Editing a minibinder against a tiger snake phospholipase

The starting design is a 67-residue helical minibinder that sits against acidic phospholipase A2 from Notechis scutatus scutatus, mainly through its third and fourth helices. All structures and binding outcomes here are computed predictions, not measurements.

Target: NVAQFDNMIECANYGSRPSWHYMEYGCYCGKEGSGTPVDELDRCCKAHDDCYTEAEKRRCHPKFSAYSWKCGSDGPTCDPETGCKRTVCDCDATAAKCFAKAPFNQANWNIDTETHCQ

Starting binder: GKSYEEAIIKILKLLRDGDIESAKIAFEELVKEYDDDDDAIKLIKFLIKNYKTNIPRIKRIVFLLLN

This is the structural model for those sequences.
């Protein structure tokens, strides 16, 4: 669920950046978005949004589904599960790792989506 | 159903608006009709219980659940 994803983000970056920095970034991070992603981090967020959309088509509930995961030395790890729980956990873990690798550009934080996300 | 989903959304909007007492009342009504093992009920219970411990984090999670 999104509370677990919030924790995964900080697991993946070893606490170097608080999760709330990713909530209002670019065209896609922290919101359902539109337009062309503005940078690498925004592409991570679009991919996460798309992953949730595909899970929803399969009748999963990615925002609410409680999965099993652990914070390992190499970042977040999804425990052995099947179906929706594993699918959603994989969406979140992939995104958290993607966020940790992508440069954070302050200029793309809290942009005006009406002018930049068309 | 629609009644269940609308009750979940109502509770989330109360938490967004900072009305924790009304959110608790609405949650107590919801759990009279639905199973405690439901993932959404467990998440809302967590949000209500932890609200005052970290209001910004809870409001952020509520924002993501509503959008």
């Amino acid at each position: 669920n999104v509370a677990q994803f919030d924790n995964m983000i900080e697991c993946a970056n070893y606490g170097s950046r608080p999760s709330w920095h990713y909530m209002e970034y670019g065209c896609y991070c922290g919101k359902e978005g539109s337009g062309t992603p503005v940078d690498e981090l925004d592409r991570c967020c679009k991919a996460h949004d798309d992953c949730y959309t595909e899970a929803e088509k399969r009748r999963c509930h990615p925002k609410f589904s409680a999965y099993s995961w652990k914070c390992g030395s190499d970042g977040p790890t999804c425990d052995p599960e099947t179906g929706c729980k594993r699918t959603v956990c994989d969406c979140d873990a992939t995104a958290a790792k993607c966020f940790a690798k992508a440069p954070f550009n302050q200029a793309n934080w809290n942009i005006d989506t009406e002018t930049h996300c068309q | 159903g629609k009644s269940y989903e609308e009750a979940i959304i109502k509770i989330l909007k109360l938490l967004r608006d900072g009305d924790i007492e009304s959110a608790k009342i609405a949650f107590e009504e919801l759990v009279k009709e639905y199973d405690d093992d439901d993932d959404a009920i467990k998440l809302i219970k967590f949000l209500i219980k932890n609200y005052k411990t970290n209001i910004p984090r809870i409001k952020r999670i509520v924002f993501l659940l509503l959008n």

On helix 4, binder I61 rests against target A3, L64 against target V2, M23 and G30, and L65 against target V2, K63 and F64. Binder R57 and R60 form salt bridges with target D6. Binder I8, A40 and L43 gather around target F64, a loop residue, while binder D39 pairs with target K85. Every edit is to the binder, and each mutant is compared with the parent, the best design so far.

Which is predicted to bind more strongly, the parent or a mutant with A40F, R57N, I61V and L65Y?

Result: The parent, by far. The mutant cannot be placed reliably on the target. Aromatic rings at binder positions 40 and 65 may crowd target F64, and asparagine lacks arginine's charge for target D6, but the effects cannot be separated.

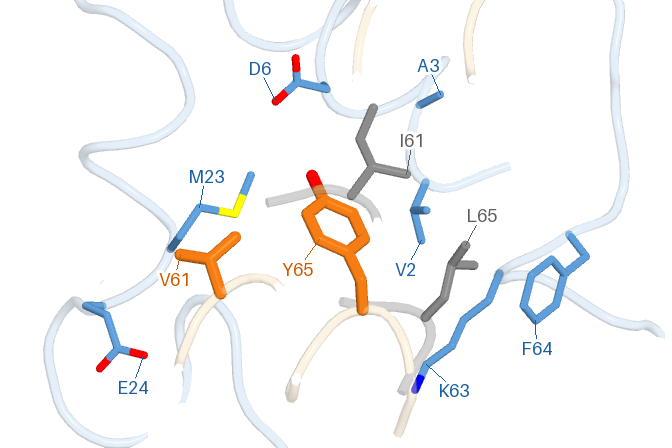
L65Y and I61V, old side chains gray and new orange, with target residues including V2, A3 and F64 in blue. Dashes in these pictures mark polar contacts in a single prediction; the description keeps to bonds found in a majority of the models.

Is it true that L12M, A40I, R57H and L64S would impair recognition of the target?

Result: True; predicted recognition is severely impaired. Again no dependable pose emerges. Plausibly, serine is too small and polar to replace leucine against target V2 and M23, and histidine is a poor partner for target D6.

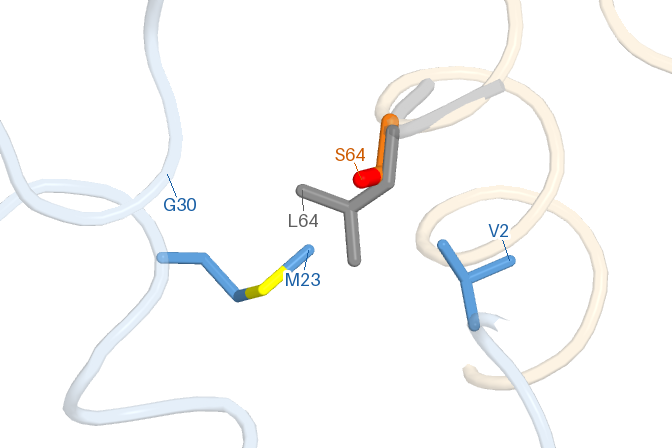
L64S beside target V2, M23 and G30.

Are K2M, I41P, L64M and L65A predicted to strengthen or weaken binding?

Result: Neither; predicted binding stays about the same, and the parent is kept. Binder M64 still covers target V2 and M23, while binder A65 gives up leucine's packing and hydrogen-bonds through the backbone to target K63. Binder D39 loses target A66 and K85, but binder I61 gains target V2 and D6, perhaps compensating.

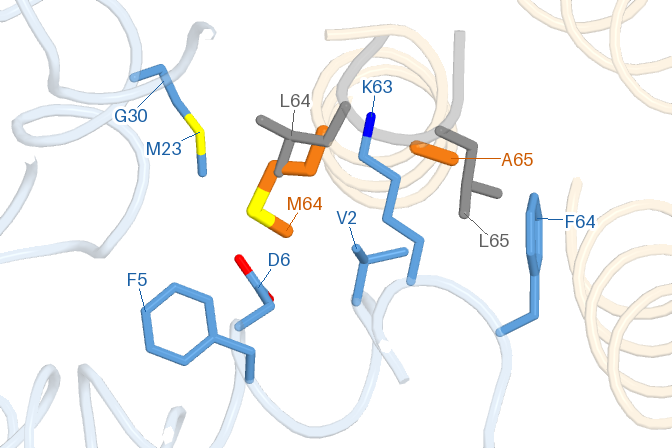
L64M and L65A with target V2, M23, K63 and F64.

How does a mutant with K10Q, R57Y, I61L and L65A rank against the parent?

Result: They look equivalent in the prediction, so the parent stays. Binder Y57 only grazes the target, losing arginine's salt bridge and hydrogen bonds, and binder A65 keeps only target V2. Binder L61 reaches further than isoleucine did, so gains and losses may cancel.

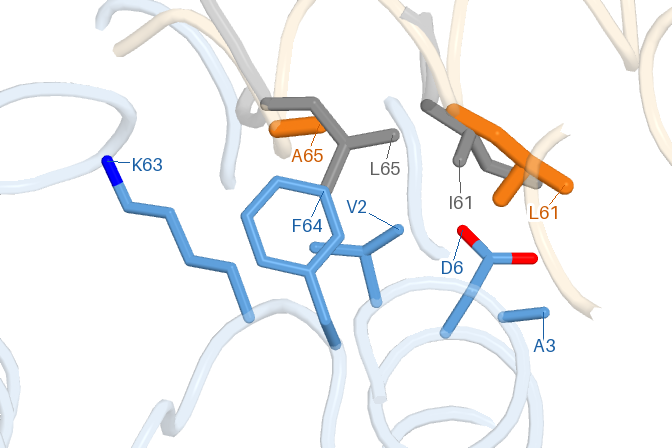
L65A and I61L near target V2, A3, D6 and F64.

Would I61L alone impair recognition?

Result: No; predicted recognition improves, and this mutant becomes the parent. Isoleucine met only target A3, whereas leucine lies against target V2, A3 and D6. Leucine branches further from the backbone, which probably fits this target helix better, even though binder R60 loses its hydrogen bond to target S19. The previous mutant's other edits apparently offset this gain.

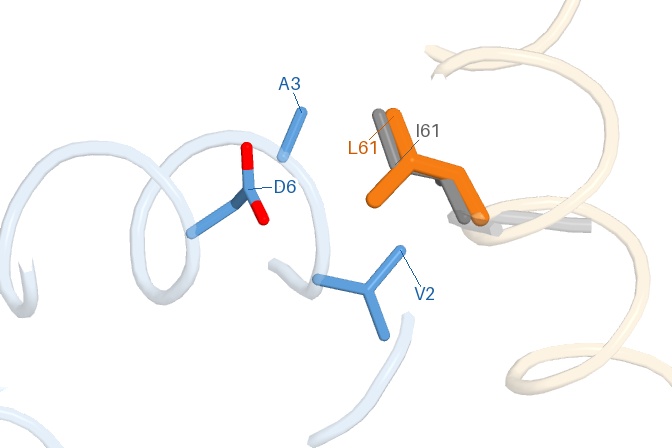
I61L against target V2, A3 and D6.

Is I9T expected to strengthen or weaken binding?

Result: Neither; predicted binding is about level, and the edit is dropped. Neither side chain at this helix 1 position makes lasting contact with the target.

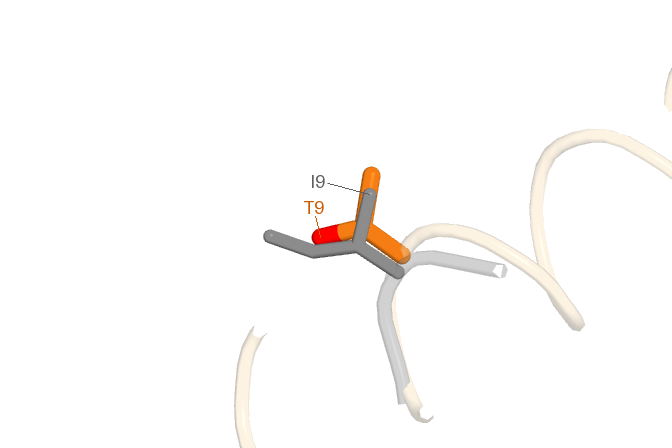
I9T, with no target residue near enough to draw.

Which should bind more strongly, the parent or a mutant with K10Q, F46M, F63Y and L65A?

Result: The parent is predicted to be stronger. Binder Y63 gains a hydrogen bond to target E24, but binder A65 no longer reaches target K63, and binder L64 loses target G30 and its backbone hydrogen bond to target K63. Loosening this end of helix 4 may outweigh the new bond.

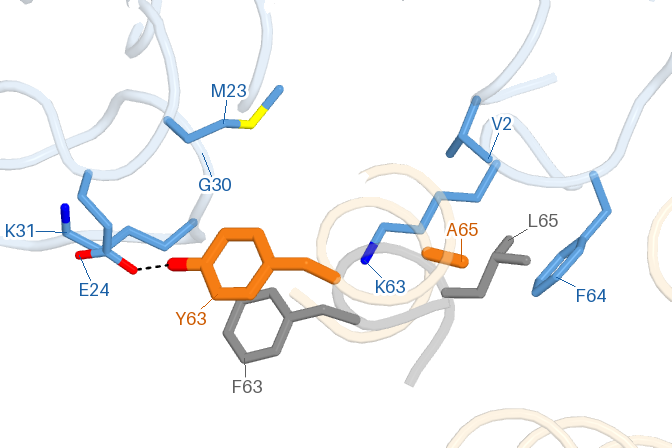
L65A and F63Y with target V2, E24, G30 and K63.

Is it true that G18I, F63Y, L64M and L65A would impair recognition?

Result: True, and the predicted loss is large. Binder A65 retains only target V2, and binder D39 loses its salt bridge to target K85. Binder G18 lies away from the interface, but replacing a loop glycine with bulky isoleucine could strain the fold.

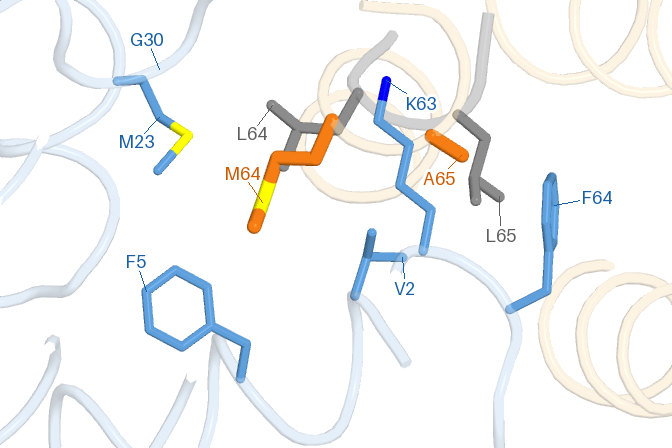
L64M and L65A near target V2, F5, M23 and F64.

Do P56E, K59L, L64M and L65A strengthen or weaken predicted binding?

Result: They are predicted to weaken it slightly. Binder positions 56 and 59 do not engage the target. Binder M64 loses target G30 and its backbone hydrogen bond to target K63, and binder A65 also leaves target K63, suggesting a looser fit than the leucines gave.

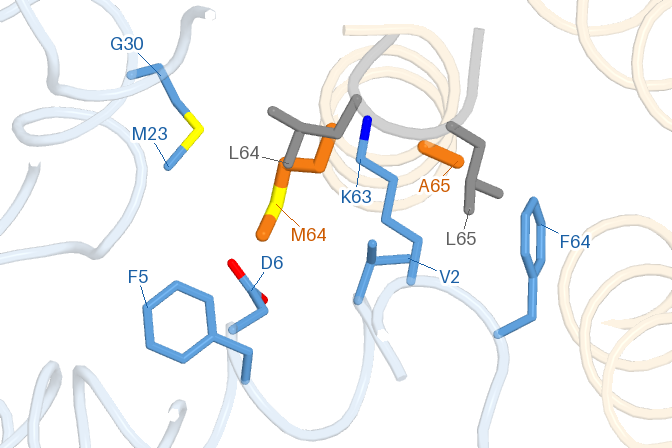
L64M and L65A beside target V2, M23, G30 and K63.

Would D39V alone impair recognition?

Result: Yes; predicted recognition falls sharply. On helix 3, aspartate hydrogen-bonded to the backbone of target A66 and paired with target K85. Valine can do neither, and leans on target H61, F64 and S65, while binder I8 and L64 lose some packing. This loop seems to favor aspartate, though an earlier mutant kept D39 and lost those polar bonds at no net cost, so they may not be the whole explanation.

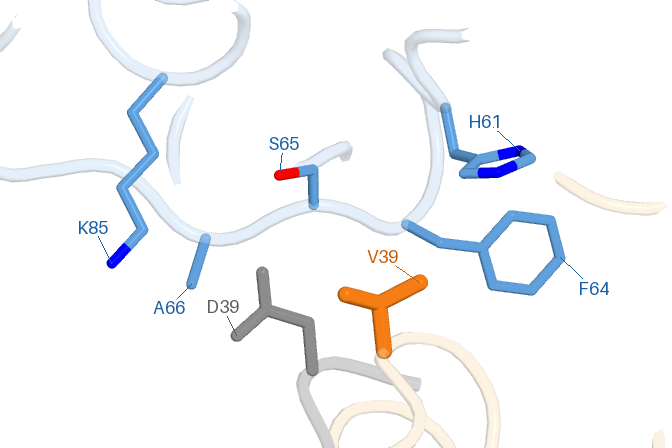
D39V with target H61, F64, S65, A66 and K85.

How does a mutant with L12Y, R57Y, R60F and L64D rank against the parent?

Result: Its predicted binding is far weaker, and its position on the target is uncertain. The arginines facing target D6 are gone, and aspartate brings a charge to the greasy patch of target V2 and M23. Either could contribute.

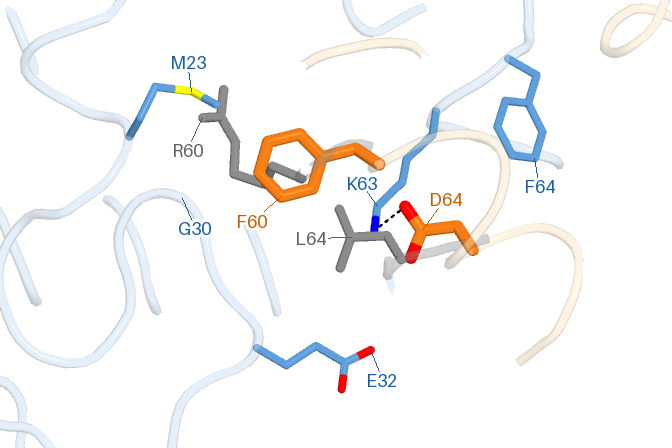
L64D and R60F, with the old binder laid onto the new pose, near target M23, G30, E32, K63 and F64.

Is it true that E5Q, K49D, K52D and F63Y would impair recognition?

Result: Not true; predicted recognition improves slightly, and all four edits pass into the new parent. Binder F63 only brushed target M23, whereas tyrosine settles against it. The other edits alter charge away from the interface. F63Y also appeared in mutants that fared worse, so it cannot take the credit alone.

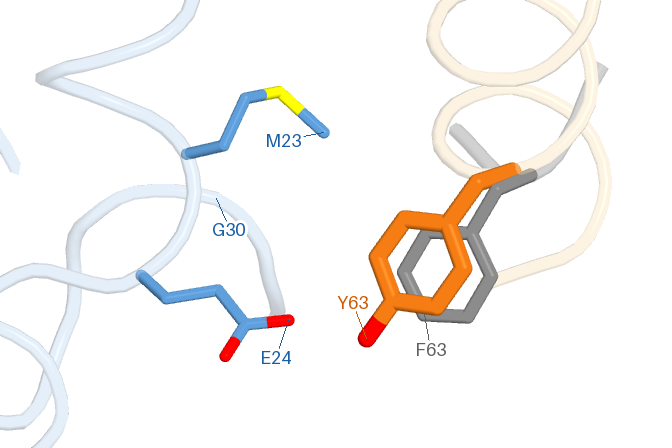
F63Y beside target M23, E24 and G30.

Are F46M, I48V, L64M and L65A predicted to strengthen or weaken binding?

Result: Neither; predicted binding holds about steady, and the parent remains. Binder M64 spreads across target V2, F5, D6 and M23, while binder M46 eases away from target A3. The salt bridge to target D6 passes from binder R57 to R60. These exchanges may balance.

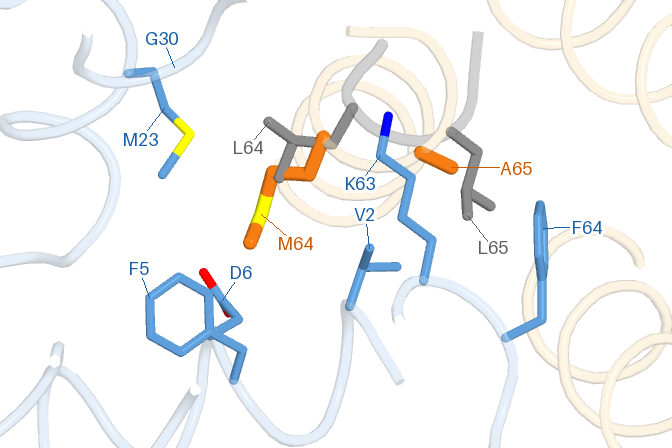
L64M and L65A with target V2, F5, D6, M23 and F64.

Which is expected to bind more strongly, the parent or a mutant with F27Y, E28D, Y51F and I55P?

Result: The mutant appears slightly stronger in the prediction and becomes the parent. None of these positions touches the target consistently, before or after, so the contacts do not explain the gain.

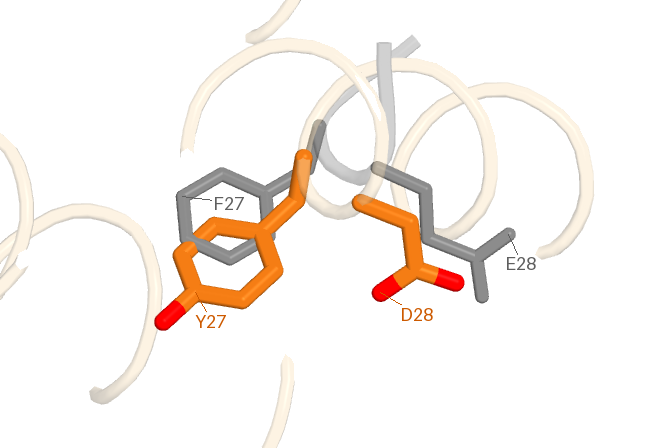
F27Y and E28D, with no target residue near enough to draw.

Would F46M, R57Y, L64M and L65A impair recognition?

Result: Yes; predicted recognition is impaired, and the parent stands. Binder Y57 gives up arginine's salt bridge to target D6 and hydrogen bond to target N7. A similar mutant lost these too and held level, so the retreat of binder A65 from target K63 and F64, and of binder R60 from target M23, may also matter.

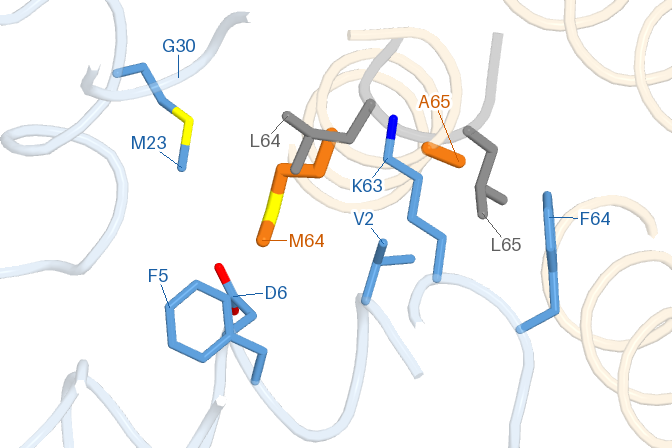
L64M and L65A near target V2, M23, K63 and F64.

The best design overall carries I61L, then E5Q, K49D, K52D and F63Y, then F27Y, E28D, Y51F and I55P. It is predicted to bind far better than the start, with a confidently modelled interface.

Final binder: GKSYQEAIIKILKLLRDGDIESAKIAYDELVKEYDDDDDAIKLIKFLIDNFDTNPPRIKRLVYLLLN

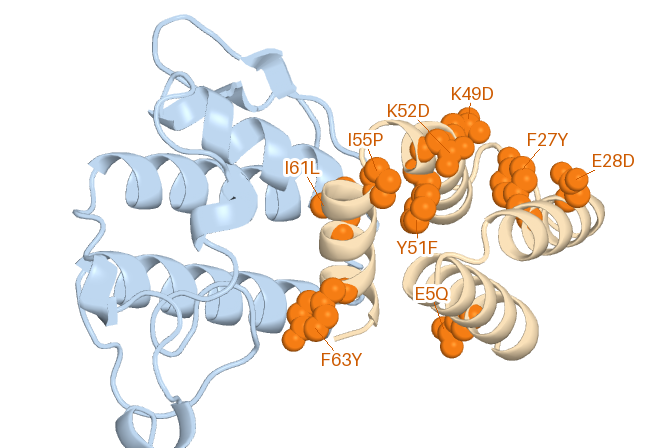
The final complex, target pale blue and binder pale orange, with side chains that differ from the start as orange spheres.

What, then, does this target want? The predictions favor a nonpolar face on binder helix 4: leucine at 61 against target V2, A3 and D6, the clearest single gain, and leucines at 64 and 65 covering target V2, M23 and F64 between them. They favor keeping binder I8, A40 and L43 around target F64, and aspartate at binder 39 beside target A66 and K85. The best design also keeps binder R57 for target D6 and N7, R60 against target W20 and M23, and F46 against target A3.

The predictions argue directly against valine at binder 39. From combined edits only, they also disfavor serine or aspartate at 64, aromatic rings at 40 and 65, and removing both interface arginines. Methionine at 64 and alanine at 65 are sometimes tolerated, but no mutant carrying either improves on its parent.